Reading a minibinder's interface, one variant at a time

The surface covered by this 83-residue minibinder belongs to a discoidin domain-containing protein from Xanthomonas. It spans an edge strand, neighboring hydrophobic side chains and a helix near the C-terminus. Every structure and binding outcome here is computed, not measured.

Target: MHSRLKNDDSIAAAVDGDRDTFWNAPDGSHHATLELQFKQPVTFDTALSMEWLNDGQLVQKYAVEVFRDGAWVKVAQAQAIGHMKIDHFPAVTASRVRLNILSSVDAAHIREFQLFNVGAAAAR

Starting binder: GTKRIRMRTAFKNQKLVRKRYIDEDGEKITVIVPEGSDDMILAIFDENGNLIPEAVDLDEYELIDDDEIESEYEEIELIITVD

In silico complex, binder last:
């Protein structure tokens, strides 16, 4: 049995670091975006996404994007998220970052969307 | 139609742990995991700092060091958009 998330509390579940919670895109949707707006630019080279799979694997295409110079720029894309998808790319610095679900069979269920700077961590 | 939901929340970048391993031949690798999730490997780097793109069998390696890397917390606004 999957849980249905409510209101603004359910939205935070995708970014709270709790892998036992998930965000549901609105019923009947086939695209959605989850945008993070930071007060100061952040630098990252890695994104982690996780899909809640109890209703099946629903995401068919996604991108990780940053807002730069008035436009969204893809830093990663793939044809599936699944249990866990890790995307590596050259480090970028941005204050607006999004998980853009470009196509899904049904409303997507996102357990996690997180950003890391693994290159900096390795160099320390 | 497009719907936007806005909320302000704290985005917590998880602390990372840097683990260094060595094999019988003296080859070293660096493995990055989130704190508390040793089985969730985010990246593996060789001795030269290059990302190793394929899986590595850690049973062939011995852990020689780990170190916790502090992260910064940022306040964010979540925006959900649905077409």
């Amino acid at each position: 049995m999957h849980s249905r998330l409510k209101n603004d509390d359910s939205i935070a579940a995708a970014v709270d670091g709790d892998r036992d919670t998930f965000w549901n895109a609105p019923d009947g949707s086939h695209h959605a975006t989850l945008e993070l707006q930071f007060k100061q630019p952040v630098t990252f080279d890695t994104a982690l996404s996780m899909e809640w799979l109890n209703d099946g694997q629903l995401v068919q295409k996604y991108a990780v994007e940053v807002f730069r110079d008035g436009a969204w720029v893809k830093v990663a894309q793939a044809q599936a998220i699944g249990h866990m998808k890790i995307d590596h790319f050259p480090a970028v610095t941005a204050s607006r970052v999004r998980l853009n679900i470009l196509s899904s069979v049904d409303a997507a269920h996102i357990r996690e969307f997180q950003l890391f700077n693994v290159g900096a961590a390795a160099a320390r | 139609g497009t719907k936007r939901i806005r909320m302000r929340t704290a985005f917590k970048n998880q602390k990372l742990v840097r683990k260094r391993y060595i094999d019988e031949d003296g080859e070293k690798i660096t493995v990055i995991v989130p704190e508390g999730s040793d089985d969730m490997i985010l990246a593996i780097f060789d001795e030269n700092g290059n990302l190793i793109p394929e899986a590595v069998d850690l049973d062939e390696y011995e852990l020689i060091d780990d170190d916790e890397i502090e992260s910064e917390y940022e306040e964010i606004e979540l925006i959900i958009t649905v077409d």

Mutations are always in the binder. Each variant is compared with the baseline, the best design so far.

Variant 1. What happens with arginine in place of Phe45 and glutamine in place of Glu70? Prediction: the complex is greatly destabilized. Phe45 packs on the target's Val118 and Ala122, whereas arginine only grazes that helix, and the binder shifts. Position 70 makes little contact either way, so the lost hydrophobic packing is the likelier cause.

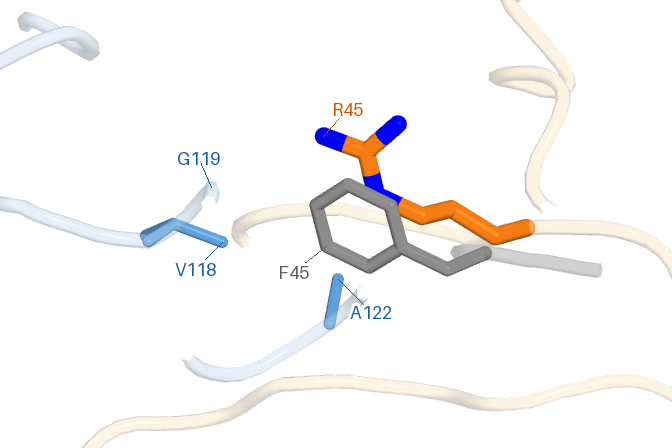
Arginine in place of Phe45 near target Val118, Gly119 and Ala122, with the old side chain gray, the new orange and the target blue. Each close-up shows one of several predicted models, with close polar atoms joined by dashes; the text follows the consensus of the predictions, so the two can differ.

Variant 2. How about methionine in place of Leu42 and threonine in place of Asp83? Prediction: binding is much weaker. Methionine keeps the backbone hydrogen bond to target His88 and the packing on Phe116, but trades Val118 for Ile86. Threonine nearly loses touch with target His31. Either loss could matter.

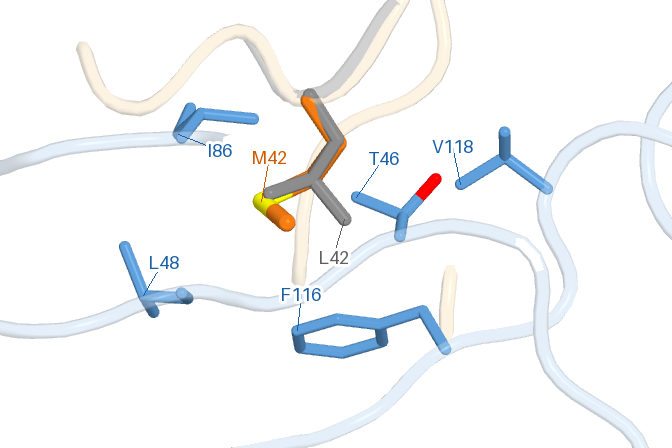
Methionine in place of Leu42 near target Ile86, Phe116 and Val118.

Variant 3. What follows from tyrosine in place of Phe11 and valine in place of Ile69? Prediction: stability is about unchanged. Tyrosine stays on target Leu36 and Phe38, exchanging other packing for a hydrogen bond to the Leu115 backbone. Valine, like isoleucine, rests on target Ala121 and Arg124.

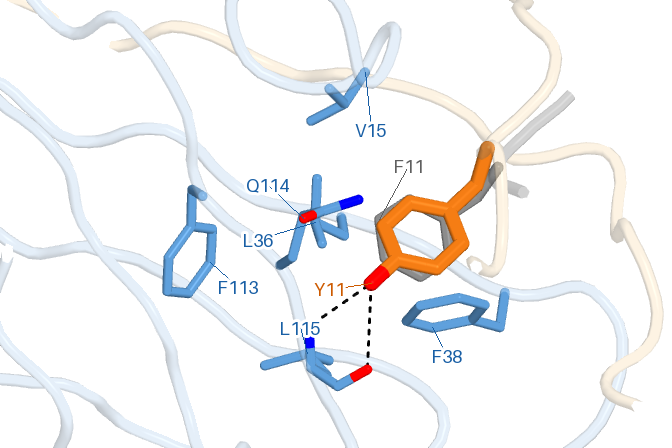
Tyrosine in place of Phe11 near target Leu36, Phe38 and Leu115.

Variant 4. Now take glycine in place of Leu51 and phenylalanine in place of Ile80: what results? Prediction: the pair strongly destabilizes the complex. Glycine has no side chain to cover target His88. Phenylalanine keeps target Ile11 and Trp23 but leaves Leu34 for Ala25, Pro26 and Ala32, so a broader reach does not rescue this variant.

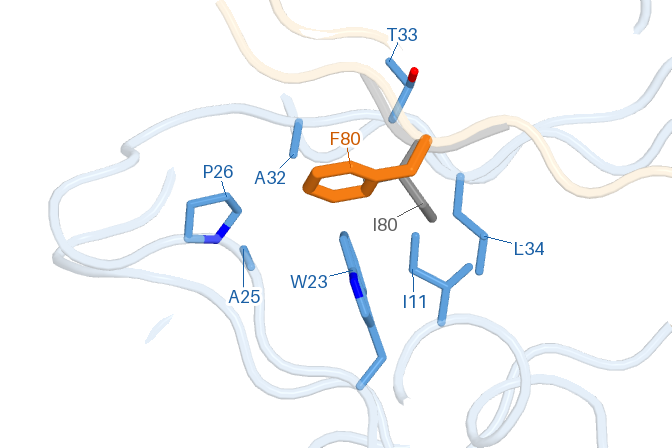
Phenylalanine in place of Ile80 near target Ile11, Trp23, Pro26 and Leu34.

Variant 5. What do lysine in place of Ala43 and tyrosine in place of Phe45 do? Prediction: the variant binds far more weakly. Lysine adds a salt bridge to the target's Asp45, but tyrosine leaves target Val118 and Ala122 for Ala123. The binder moves, and its Phe11 loses target Val15 and Leu36.

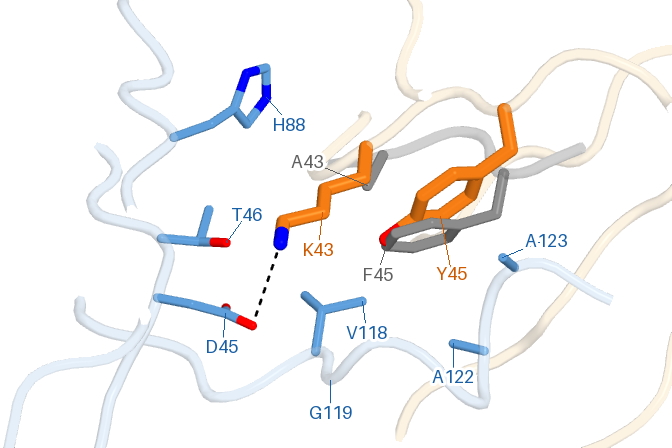
Tyrosine in place of Phe45 and lysine in place of Ala43 near target Asp45, Val118 and Ala122.

Variant 6. What about asparagine in place of Leu51 and alanine in place of Leu78? Prediction: stability falls sharply. Asparagine only brushes target His88. Leu78 packs on target Ile11 and Val15, while alanine meets Phe38 in a shifted pose. Both mutations remove hydrophobic bulk, which probably loosens the fit.

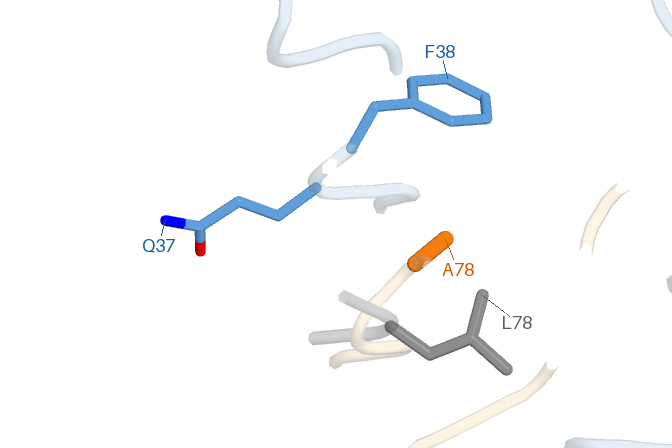
Alanine in place of Leu78 near target Gln37 and Phe38, with the old binder overlaid on the new pose.

Variant 7. How does the binder fare with glutamate in place of Phe45 and tyrosine in place of Glu75? Prediction: it binds much more weakly. Glutamate loses target Val118 and scarcely reaches Ala122, plausibly because a charge suits this nonpolar patch poorly. Tyrosine gives up the salt bridge to target Lys39, and the pose changes.

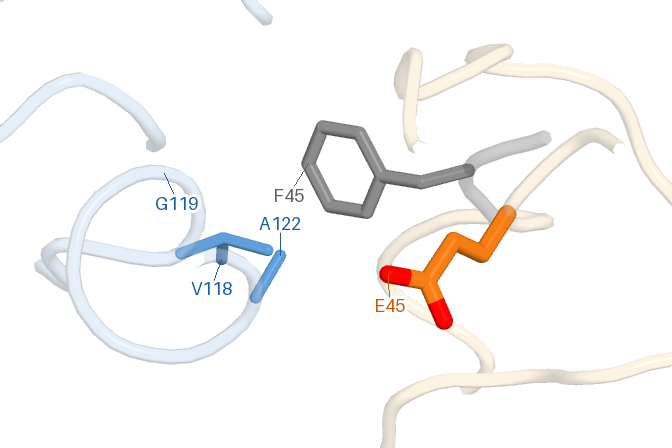
Glutamate in place of Phe45 near target Val118, Gly119 and Ala122.

Variant 8. What is the effect of histidine in place of Arg18 and phenylalanine in place of Leu51? Prediction: the complex is heavily destabilized. Histidine hydrogen-bonds to the target backbone at Ala121 instead of Arg124, and phenylalanine still covers target His88. The binder's Thr30 and Ile32 lose some helix packing, but the contacts do not clearly explain so large a drop.

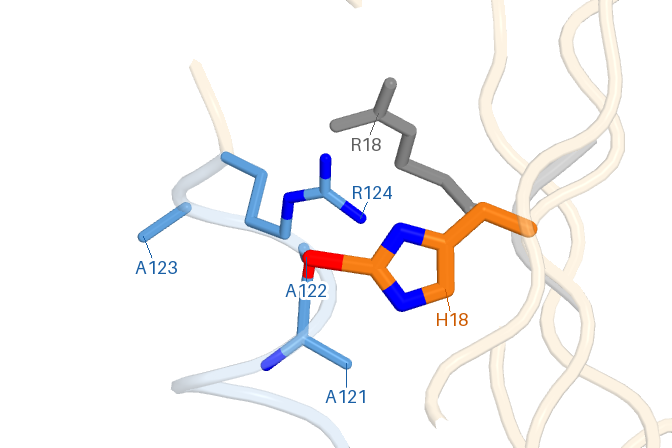
Histidine in place of Arg18 near target Ala121, Ala122 and Arg124.

Variant 9. What comes of asparagine in place of Gln14 and lysine in place of Ala43? Prediction: binding weakens. Asparagine settles on target Phe116, and lysine again pairs with target Asp45. Yet the binder shifts, and its Phe11 loses the same contacts as in variant 5, suggesting that lysine is too long for alanine's spot against target Val118.

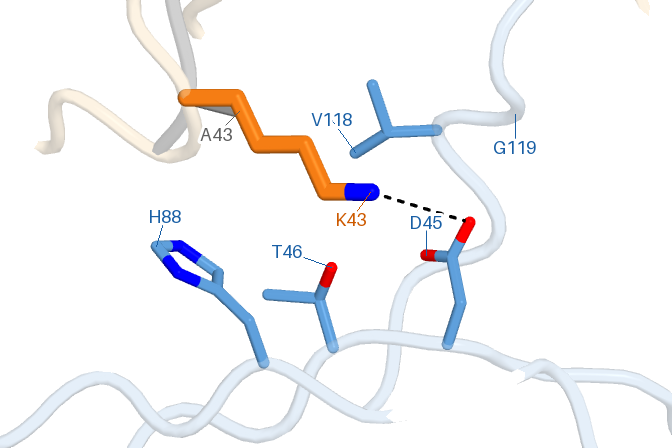
Lysine in place of Ala43 near target Asp45, His88 and Val118.

Variant 10. And isoleucine in place of Arg18 with glutamine in place of Glu70? Prediction: binding is far weaker. Isoleucine packs on target Ala121 but cannot make arginine's hydrogen bond to the Arg124 backbone. Glutamine loses a faint contact with that residue, along with a negative charge near it. Elsewhere, the binder's Phe11 leaves target Phe38. The effects cannot be separated.

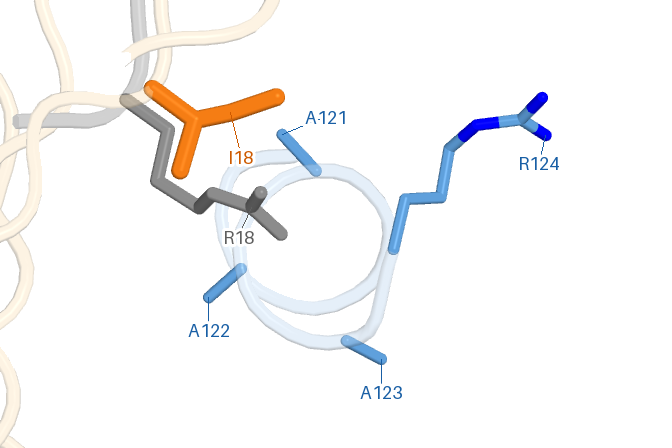
Isoleucine in place of Arg18 near target Ala121, Ala122 and Arg124.

Variant 11. Where do arginine in place of Glu74 and lysine in place of Val82 lead? Prediction: they destabilize the complex. Arginine adds target Val42 to the Phe38 contact, and lysine keeps target Pro26 while hydrogen-bonding to the Asp27 backbone. These gains may be outweighed by the binder's Ile80 losing target Leu34 and its Thr30 losing Ala122.

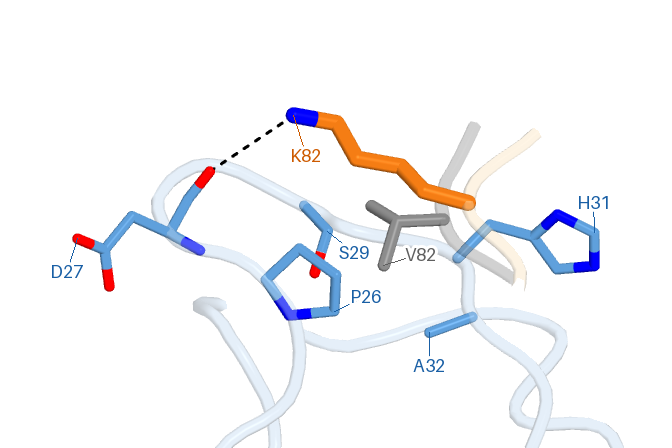
Lysine in place of Val82 near target Pro26, Asp27 and Ser29.

Variant 12. What happens with tryptophan in place of Glu74 and asparagine in place of Ile76? Prediction: binding stays about level. Tryptophan covers target Phe38 and Val42, while asparagine keeps Phe38 but loses Leu36 and Gln37. The gain and loss may cancel.

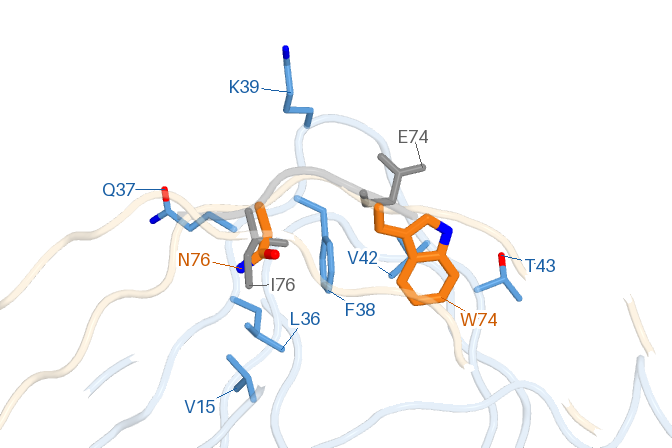
Asparagine in place of Ile76 and tryptophan in place of Glu74 near target Leu36, Phe38 and Val42.

Variant 13. How about histidine in place of Leu42 and tryptophan in place of Glu75? Prediction: the complex is severely destabilized. The model cannot place the binder reliably, so new contacts are unknown. A polar ring may suit target Phe116 and Val118 poorly, and tryptophan cannot form the salt bridge to Lys39.

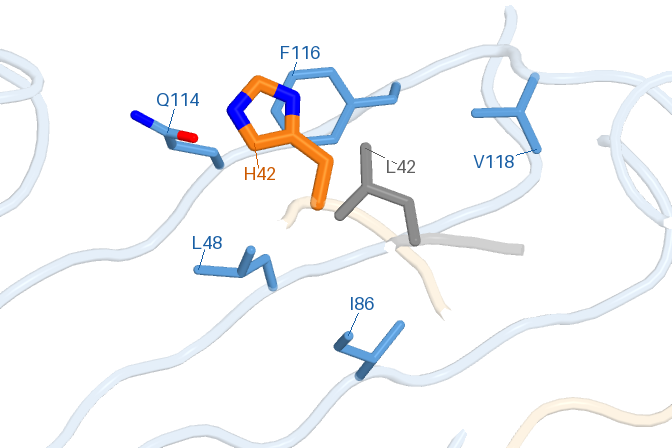
Histidine in place of Leu42 near target Phe116 and Val118, in an uncertain pose.

Variant 14. What follows from tyrosine in place of Val33 and isoleucine in place of Met40? Prediction: the variant binds more tightly. Position 33 has no stable target contact before or after, and isoleucine keeps target Arg19 and Met84 while losing Leu48. The benefit may be indirect: the binder's Pro34 gains target Phe116, and its Asp39 pairs with Arg19. Those contacts also appear in weaker variants, so the cause is unclear. Both mutations join the baseline.

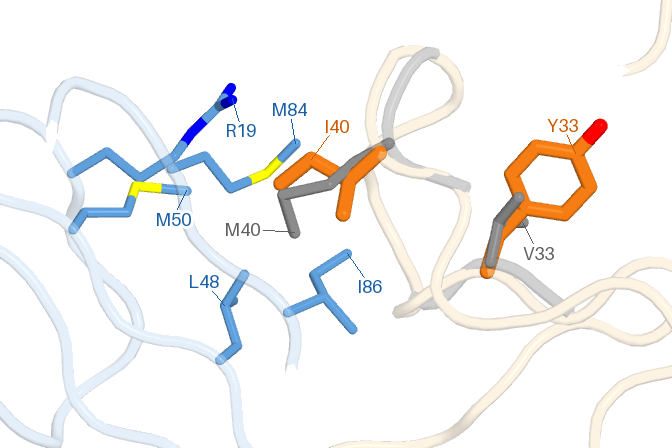
Isoleucine in place of Met40, in the variant with tyrosine in place of Val33, near target Arg19, Leu48 and Met84.

Variant 15. What do phenylalanine in place of Asn13 and isoleucine in place of Arg18 do? Prediction: they stabilize the complex. Asn13 has no lasting contact, whereas phenylalanine packs on the hydrophobic Phe38 and Val42 of the target. Isoleucine exchanges arginine's hydrogen bonds for packing on target Ala121 and Arg124, and the Arg19 salt bridge disappears. Since isoleucine also appears in the much weaker variant 10, phenylalanine is a plausible contributor, though neither is tested alone. Both are carried forward.

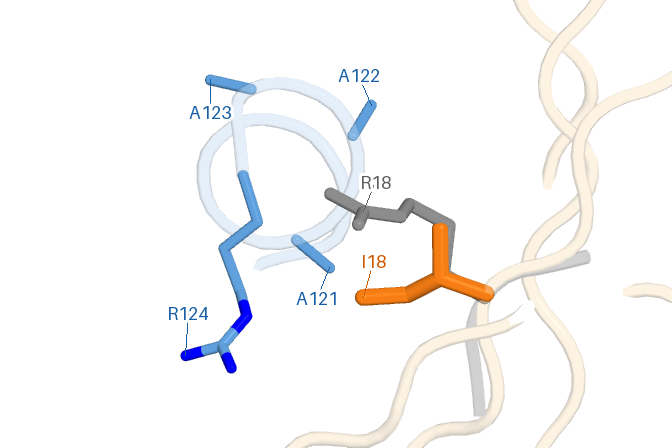
Isoleucine in place of Arg18 near target Ala121, Ala122 and Arg124.

Variant 16. What results from tyrosine in place of Phe11 and aspartate in place of Glu77? Prediction: binding is essentially unchanged. Tyrosine keeps target Val15, Leu36 and Phe38 and adds hydrogen bonds to Gln114 and the Leu115 backbone. Aspartate preserves the pairing with target Gln37, which uses only backbone atoms. The baseline stands.

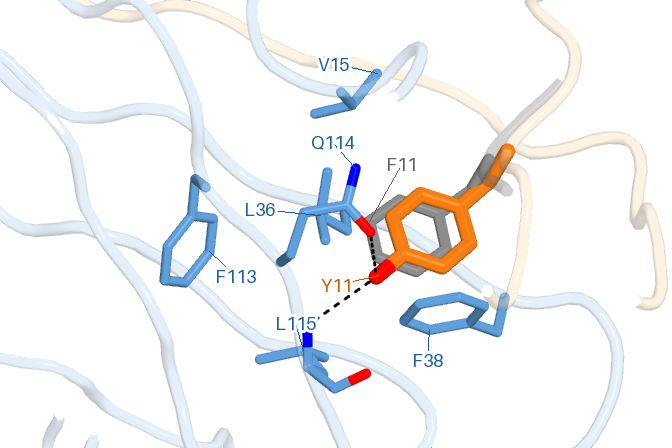
Tyrosine in place of Phe11 near target Val15, Leu36, Phe38, Gln114 and Leu115.

The best design is variant 15, carrying Phe13, Ile18, Tyr33 and Ile40. It is predicted to bind much more tightly than the starting binder.

Final binder: GTKRIRMRTAFKFQKLVIKRYIDEDGEKITVIYPEGSDDIILAIFDENGNLIPEAVDLDEYELIDDDEIESEYEEIELIITVD

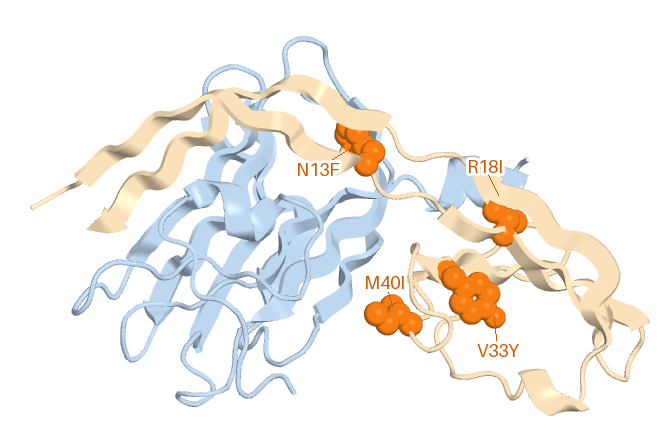
The final complex, with the target pale blue, the binder pale orange and the mutated side chains as orange spheres.

What does this target want? The predictions favor a binder strand whose residues 77, 79, 81 and 83 pair through their backbones with target Gln37, Glu35, Thr33 and His31, with the aliphatic Leu78 and Ile80 covering target Ile11. They favor phenylalanine or tyrosine at binder position 11, against target Leu36 and Phe38, and probably phenylalanine at 13, against Phe38 and Val42. Around target Phe116, Val118 and Ala122, they favor the binder's Leu42, small Ala43 and Phe45. The binder's Leu51 on target His88 and Glu75 beside target Lys39 also look worth keeping.

Because mutations come in pairs, single causes remain inferences. Still, the predictions argue against charged or hydroxyl-bearing side chains at binder position 45, lysine at 43, aromatics at 75, glutamine at 70, and any new polar contact bought at the cost of established hydrophobic packing.